Designing a minibinder against the protein Q9ZU90

A phenylalanine stood out on the target, UniProt Q9ZU90, its ring projecting from a helix into the aromatic side chains of a 100-residue helical minibinder. All structures and binding effects described here were predicted by computation, not measured.

Target sequence: MKTELEEEEEEEWRSVHEVLLIVLPYLHSLFELLSMIRVSRSLRDAIRDETALWTKLVIEPPLSSRLTDDILSEFSSKSAGKLKTLILRQCLMVTNKGLRRVVDANPLITKIIVPGCSGLTPEGIMECVESLSKNNHKLETLHINGVNGFTKQHLSALYTYLSSEGTIDLEVCPKCDEVRMIPSCSRESCNQKQRKCRGCWLCIPRCAECAVCLVGSDTESQEAACGNDDVLCLECWLVLPKCRFCNKPYCTNHSSRRHEIAITDAASRPSFECEACYYRAGTNPYEVDYQI

Starting binder: TDQERINDYMQEANELQDEGNYELAVLMFFLAILISREHNDKTMVAQIYNRLATLFSQMGNHELAIWWYMFALDVATELGDQETIQDVRDELERIKSQHE

Modelled complex:
């Protein structure tokens, strides 16, 4: 005979599990999922038992800096071979061996998105894609920008393994003839012109935030704090937070480089210092006192 | 309305958190996130990230609390929401001073 307390625990457990099933398909990153695992044993065990939820694996900062080949294999094994989408953003410690291991264990993968994974090579990518092409399987999406060394021959071969509507985020730059990412430009004038702005990041100056081209005498560019001569269009510059000392913003992708300014007075506004000003401020201690 | 649903989930989550029912509180916060993302309400998303951070701090998981605060700070910074930025920085300073 059940007690009233046992009935309440059973209802609470079922309620938690029912809500979890609603939430899990909408989690965007592994970090969110792993955070929920740390709440309780009950939640951890429920998540661990739901292998169908692991058809998509997304690893991005902050976890991407800790991801080794072995850790990647551990997380991918939770899909039980049913992984369809693999997204690794800036996973610098992942090698060709680690990627191949995941691909070999998951023959249903249709999307490989690995931007900024500089530990991968064109040859490693080719081997993974060739392995997936067995049994008439066609890859739908391959995003590999940040992997150095792709040639025209690599690109041509990769397209033989994709579906007819499959995409690769690299192409031959019409300006330098190298295999590069060529950003799209949303400017209306560029859509109707002879593609004057069609070219890679090295050939066409572009806003580091929105990628619109900055060519022509009428196009103003604004300096970013990001370094490497990165520039911004005026629209993006106006809305991005600025360094308190030099008034230059980071683009969104480089926002982690901000240095928090110590709050030592009654100043009400939070602010940041860019890396260039941070290291320069070691010789000018009074710049902090401007925070008011 | 969806705004009323977000408010209801946030209220229920806060009550559950006060009762120590962290399992259901986290889930209610994520239900609010789902609706907020559907409407591109990044202000509400940053507020919910802040609430998740306080929840993990109350559980004694300060590492996760700091990471959720940093996510809230990232979204608030993108929006230029200076009030949220300051609130998050105050909480980060409080956590750091308690663990020095």
């Amino acid at each position: 005979m059940k007690t009233e307390l046992e009935e309440e625990e059973e209802e609470e457990w079922r309620s938690v599990h029912e809500v979890l099933l609603i939430v899990l398909p909408y989690l965007h990153s592994l970090f969110e999922l792993l955070s929920m695992i740390r709440v309780s044993r009950s939640l951890r065990d429920a998540i661990r038992d739901e292998t169908a939820l692991w058809t998509k694996l997304v690893i991005e900062p902050p976890l991407s800096s800790r991801l080794t080949d072995d850790i990647l294999s551990e997380f991918s094994s939770k899909s039980a071979g049913k992984l369809k989408t693999l997204i690794l953003r800036q996973c610098l410690m992942v090698t060709n061996k680690g990627l191949r291991r995941v691909v070999d264990a998951n023959p249903l993968i249709t999307k490989i998105i690995v931007p900024g994974c500089s530990g991968l090579t064109p040859e490693g990518i080719m081997e993974c894609v060739e392995s997936l092409s067995k049994n008439n399987h066609k890859l739908e999406t391959l995003h590999i920008n940040g992997v150095n060394g792709f040639t025209k021959q690599h690109l041509s071969a990769l397209y033989t393994y994709l579906s007819s509507e499959g995409t690769i985020d690299l192409e031959v730059c019409p300006k330098c003839d190298e295999v590069r990412m060529i950003p799209s430009c949303s400017r209306e004038s560029c859509n109707q012109k002879q593609r004057k702005c069609r070219g890679c990041w090295l050939c066409i100056p572009r806003c580091a935030e929105c990628a619109v081209c900055l060519v022509g005498s009428d196009t103003e560019s604004q300096e970013a704090a990001c370094g490497n001569d990165d520039v911004l269009c005026l629209e993006c510059w106006l809305v991005l937070p600025k360094c308190r000392f030099c008034n230059k913003p980071y683009c969104t992708n480089h926002s982690s480089r901000r240095h928090e300014i110590a709050i030592t007075d009654a100043a009400s506004r939070p602010s940041f210092e860019c890396e260039a000003c941070y290291y320069r401020a070691g010789t000018n201690p009074y710049e902090v006192d401007y925070q008011i | 309305t969806d705004q009323e649903r977000i408010n209801d989930y946030m209220q229920e989550a806060n009550e559950l958190q006060d009762e120590g029912n962290y399992e259901l509180a986290v889930l209610m916060f994520f239900l609010a996130i789902l609706i907020s993302r559907e409407h591109n309400d990044k202000t509400m998303v940053a507020q919910i990230y802040n609430r998740l951070a306080t929840l993990f701090s109350q559980m004694g998981n300060h590492e996760l609390a700091i990471w959720w605060y940093m996510f809230a700070l990232d979204v608030a910074t993108e929006l230029g929401d200076q009030e949220t930025i300051q609130d998050v920085r105050d909480e980060l300073e409080r956590i750091k001073s308690q663990h020095e």

The binder's second helix lay along a hydrophobic stretch of the target, while its fourth covered that phenylalanine, Phe31. Each step mutated the template, meaning the best design so far.

1. For the R37S and W67Y variant, predicted affinity declined sharply. The binder's Arg37 had formed a salt bridge with target Glu32, and its Trp67 had rested against target Phe31 and Pro62. No reliable binding arrangement emerged, and neither mutation could be blamed alone. The starting design remained the template.

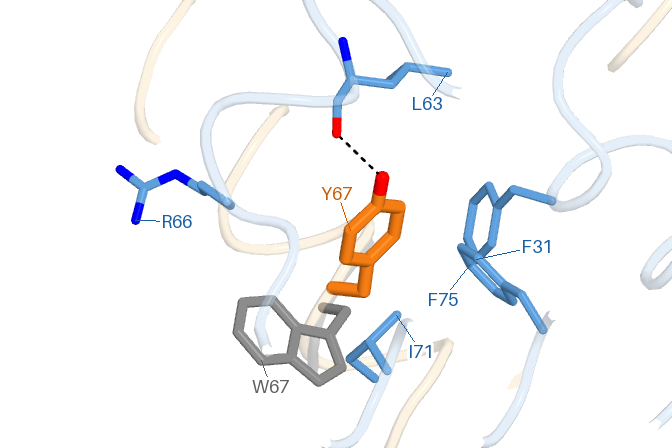
W67Y near target Phe31 and Arg66, with the old binder laid onto the new pose, the old side chain gray, the new one orange and target residues blue. In every panel, a dashed line is a polar contact in that particular model; the text goes by what most predictions agree on, which may be fewer bonds.

2. The modelled grip of the L34F and M70L variant tightened slightly. In helix 2, the larger Phe34 reached beyond target Tyr26 to Val23 and Leu27, though binder Phe30 lost those two partners. Leu70 met target Tyr290, where methionine had made no lasting contact. Either hydrophobic change might have helped, and both entered the template.

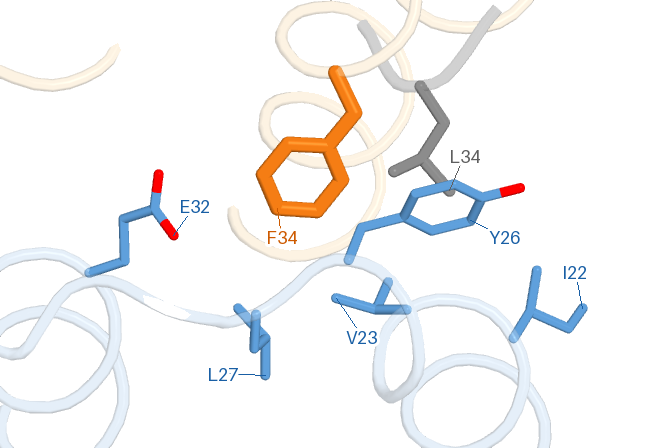
L34F beside target Val23, Tyr26 and Leu27.

3. Following M59Q and L70R, the complex was predicted to be about equally stable. In helix 3, Gln59 traded packing against target Val39 for a hydrogen bond to its backbone. Arg70 let go of target Tyr290, while binder Glu63 gained a salt bridge to target Arg66. These exchanges may have balanced, and the template stood.

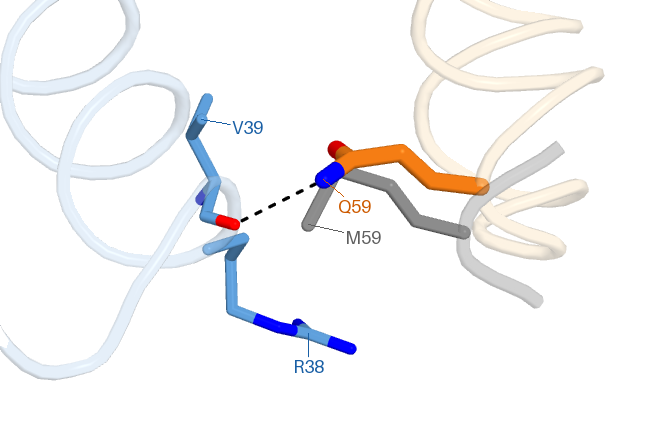
M59Q beside target Arg38 and Val39.

4. For the F56M and L70R variant, computed affinity fell steeply, and the pair was discarded. Binder Phe56 had covered target Ser35 and Val39, but the variant could not be placed with confidence. Since L70R had been tolerated in step 3, suspicion fell on replacing a rigid ring with flexible methionine.

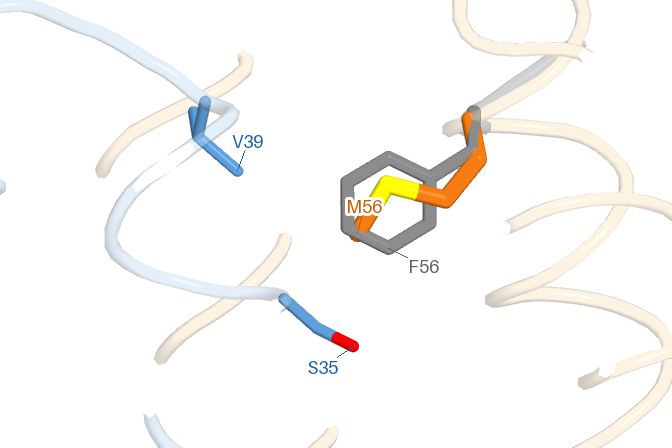
F56M near target Ser35 and Val39, with the old binder laid onto the new pose.

5. The predicted grip of the L70R and T77D variant tightened slightly. Arg70 again gave up target Tyr290. In helix 4, Asp77 replaced threonine's packing against target Arg258 with a backbone hydrogen bond, but brought its negative charge near target Glu260. These mixed changes did not clearly explain the gain. Both mutations were carried forward.

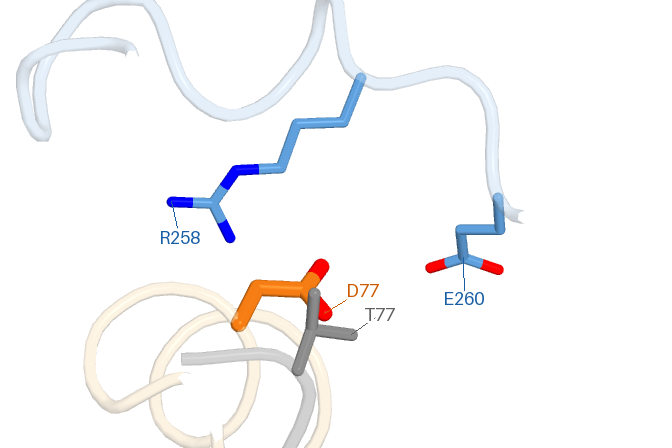
T77D beside target Arg258 and Glu260.

6. Following D74Y and D77T, the modelled complex was less stable. Tyr74 reached target Pro61 and Pro62 from a previously unengaged position, and the backbone hydrogen bond at binder position 77 moved from target Arg258 to Ser255. Binder Arg70 also came near target Arg66, so repulsion may have offset the added packing. Neither mutation was kept.

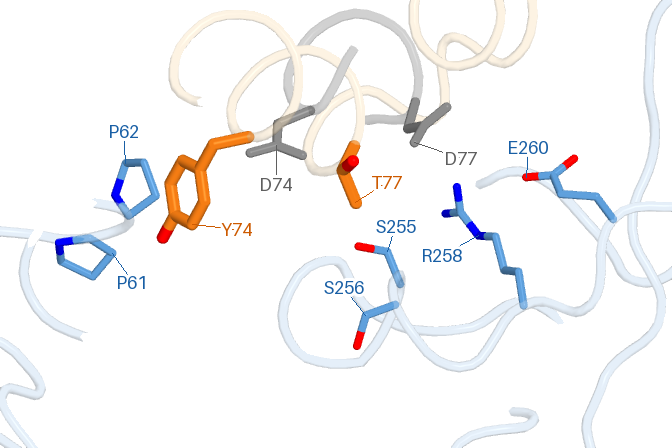
D74Y and D77T with target Pro61, Pro62, Ser255 and Arg258.

7. For the V26L and D77T variant, predicted affinity declined. Binder Leu26 touched target Met36 and Val39 just as valine had, so its extra bulk found no new partner. Thr77 lost the hydrogen bond to target Arg258 and only grazed Ser255. The two effects could not be separated, and the template was unchanged.

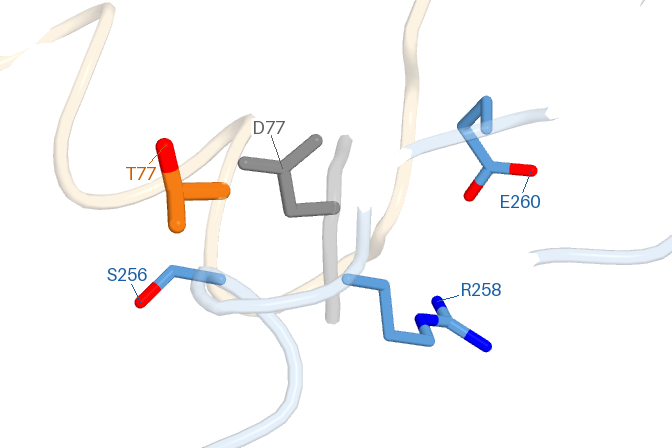
D77T near target Ser256, Arg258 and Glu260.

8. The computed grip of the D77T and Q82F variant tightened. Thr77 again leaned on target Arg258. In helix 5, glutamine had touched target Arg269 and Pro270, whereas Phe82 settled on the proline alone. Aromatic rings pack well against proline, a plausible source of the gain, although Q82F was not isolated. This variant became the template.

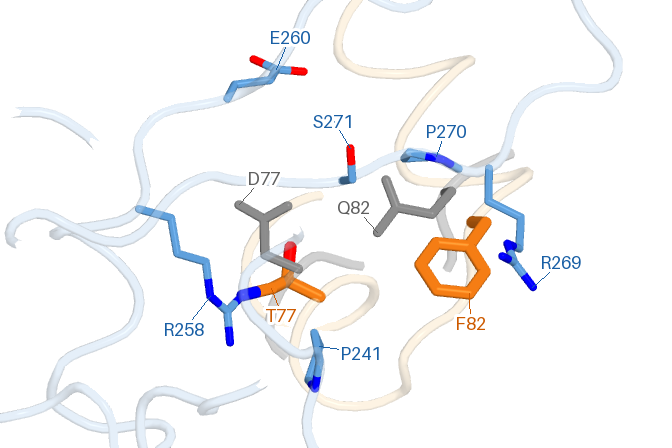
Q82F and D77T with target Arg258, Arg269 and Pro270.

9. Following R37Y, the complex was predicted to be far less stable, and the mutation was dropped. Neutral tyrosine could not reproduce the salt bridge from binder Arg37 to target Glu32, and no dependable pose was found. Together with the serine in step 1, this single change suggested that the position needed arginine's charge and reach.

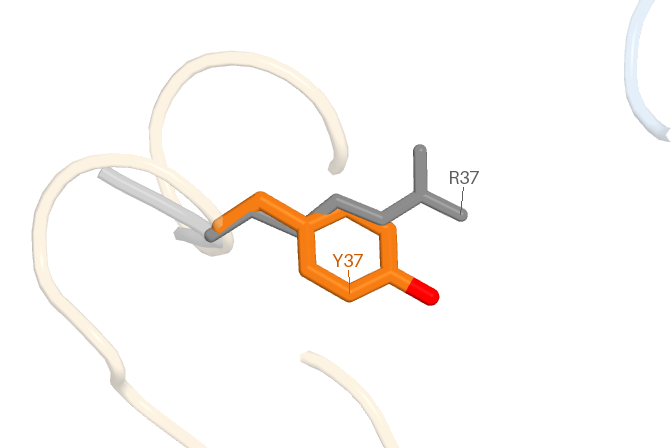
R37Y, with the old binder laid onto the new pose and no target residue near enough to draw.

10. For the E38Y and F82Q variant, expected affinity declined. Binder position 38 made no steady target contact as either residue, while Gln82 only brushed target Pro270. Losing the ring's packing was a possible cause, though an indirect effect of Tyr38 could not be excluded. The template stayed.

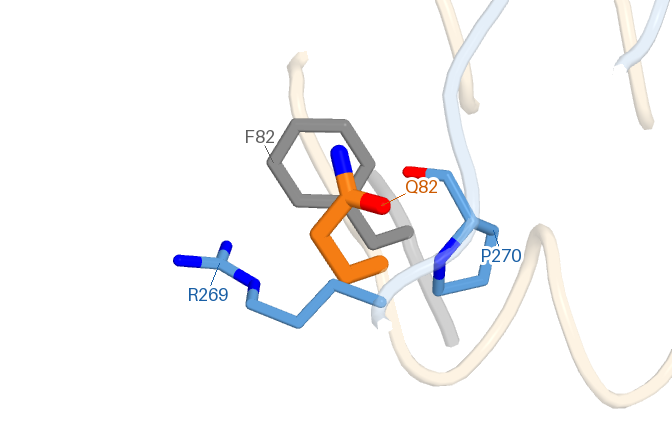
F82Q beside target Arg269 and Pro270.

11. The modelled grip of the I33L and F82Q variant neither tightened nor loosened. Leu33 made a faint new contact with target Glu32, and Gln82 left target Pro270 to skim Ser271. The whole binder shifted, which made the ring's contribution hard to judge. Neither mutation was adopted.

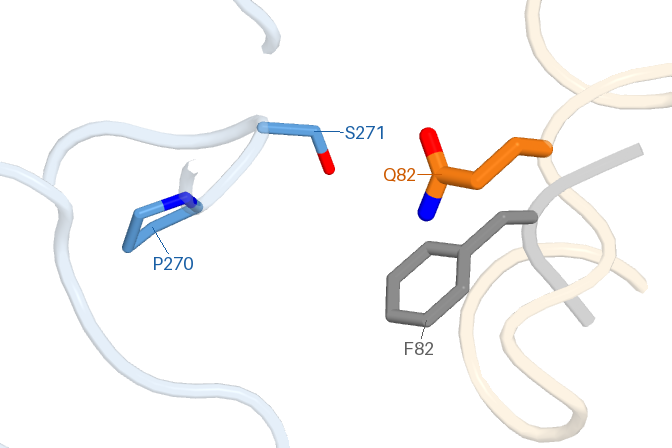
F82Q beside target Pro270 and Ser271.

12. Following M59L, L64F and W67Y, the predicted complex was more stable. Leu59 preserved the packing against target Val39. Phe64 kept leucine's contacts with target Phe31, Ser35 and Arg38 and added target Leu34. Tyr67 still covered target Phe31 and Pro62 but also hydrogen-bonded to Arg66. Broader packing and the new polar link probably helped, though their shares were unknown. All three mutations joined the template.

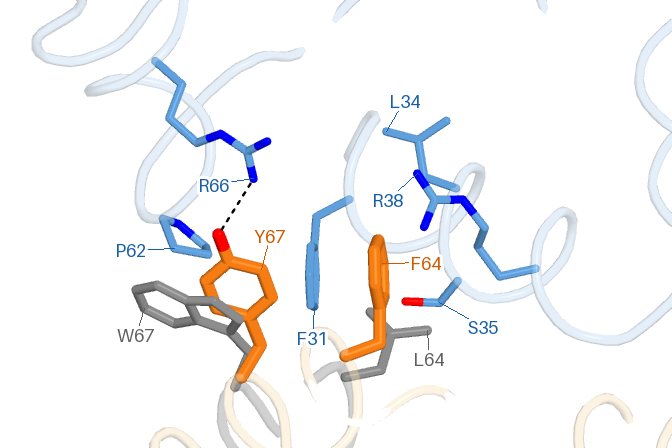
L64F and W67Y among target Phe31, Leu34, Pro62 and Arg66.

13. For the G80D variant, computed affinity held steady. The loop glycine had scarcely reached target Pro270, while aspartate touched target Pro241 and formed a salt bridge with Arg258. However, binder Thr77 lost target Arg258, and binder Arg89 lost its bridge to target Glu260. One ion pair apparently just replaced another, and the template kept glycine.

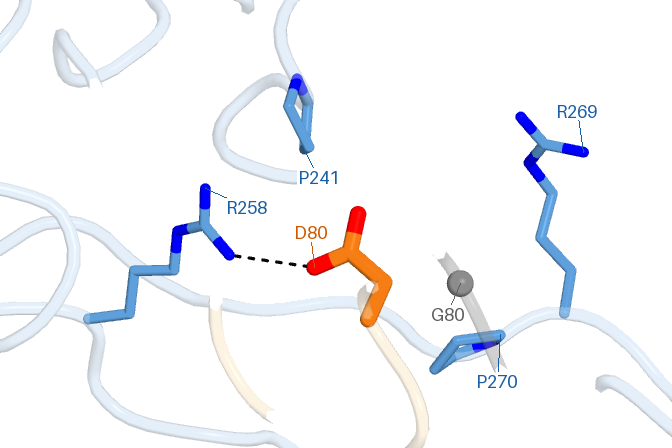
G80D near target Pro241, Arg258 and Pro270.

14. The predicted grip of the I33L, F71L and F82Q variant was essentially unchanged. Binder position 33 stayed off the target, and Leu71 retained phenylalanine's contacts with target Phe31 and Pro62. Gln82 kept target Pro270, lost Ile263 and hydrogen-bonded to Glu260, which parted from binder Arg89. The trades seemed to cancel, and the template stood.

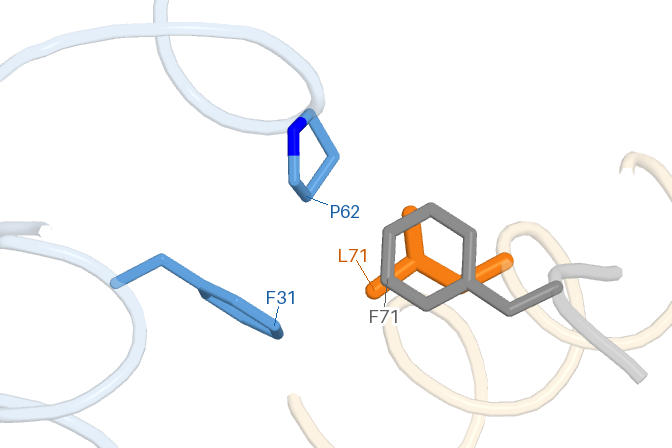
F71L beside target Phe31 and Pro62.

15. Following R5E, N61E and F82Q, the modelled complex was about as stable as before. Binder position 5 remained outside the interface. Glu61, in a loop, formed a salt bridge with target Arg38, which asparagine had hardly touched. Gln82 kept the ring's partners, target Ile263 and Pro270, perhaps explaining why it was tolerated. None of these mutations was retained.

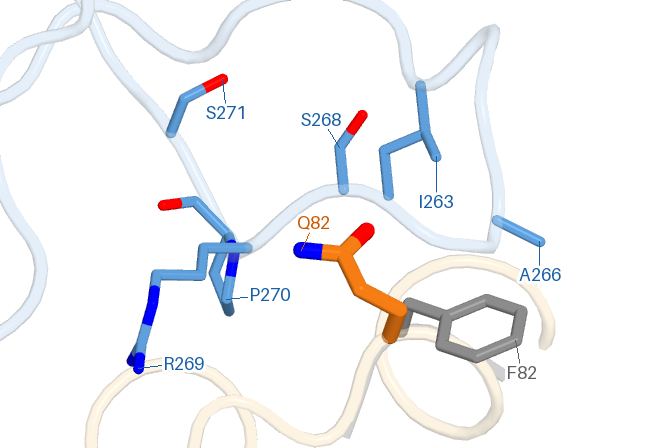
F82Q among target Ile263, Arg269 and Pro270.

16. For the N61E and F71L variant, predicted affinity held steady. Glu61 again paired with target Arg38, and Leu71 maintained the packing against target Phe31 and Pro62, while contacts elsewhere came and went. The salt bridge may have only repaid the cost of stripping water from its charges. The template did not change.

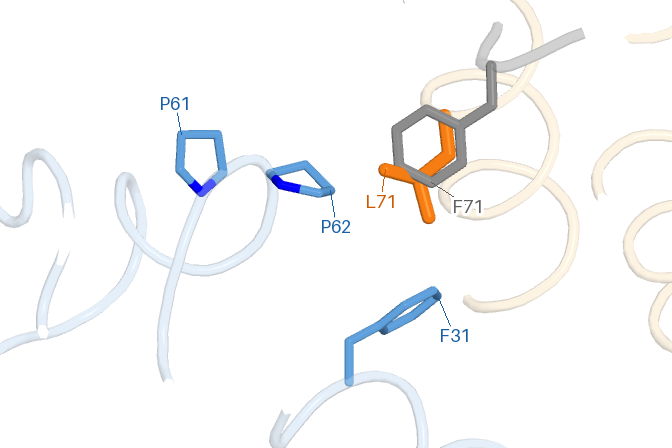
F71L beside target Phe31, Pro61 and Pro62.

The best design was the template from step 12, which carried L34F, M59L, L64F, W67Y, M70R and Q82F. It was predicted to bind far better than the start, with moderate confidence in its modelled interface.

Final binder: TDQERINDYMQEANELQDEGNYELAVLMFFLAIFISREHNDKTMVAQIYNRLATLFSQLGNHEFAIYWYRFALDVATELGDFETIQDVRDELERIKSQHE

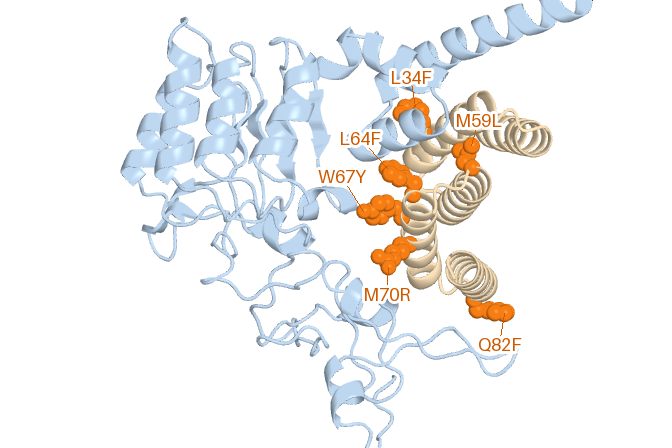
The final complex, with the target pale blue, the binder pale orange and side chains that differ from the start as orange spheres.

The predictions favored a broad hydrophobic face with polar partners at its edges. Around target Phe31, that meant aromatic side chains at binder positions 64, 67 and 68, with phenylalanine or leucine at 71. Binder Leu24, Val26, Leu27, Phe30, Leu31 and Phe34 supplied a nonpolar strip, while Phe56 and Leu59 covered target Val39. Phenylalanine at binder position 82 suited target Pro270, although variants with glutamine often did as well.

Among charges, the predictions most clearly favored binder Arg37 opposite target Glu32, whereas added salt bridges from binder positions 61 and 80 brought no net gain. They argued against replacing Arg37 and, less directly, against removing the ring of Phe56. Extra bulk at binder positions 26, 38 and 74 also merited caution, though each was tried only alongside another mutation.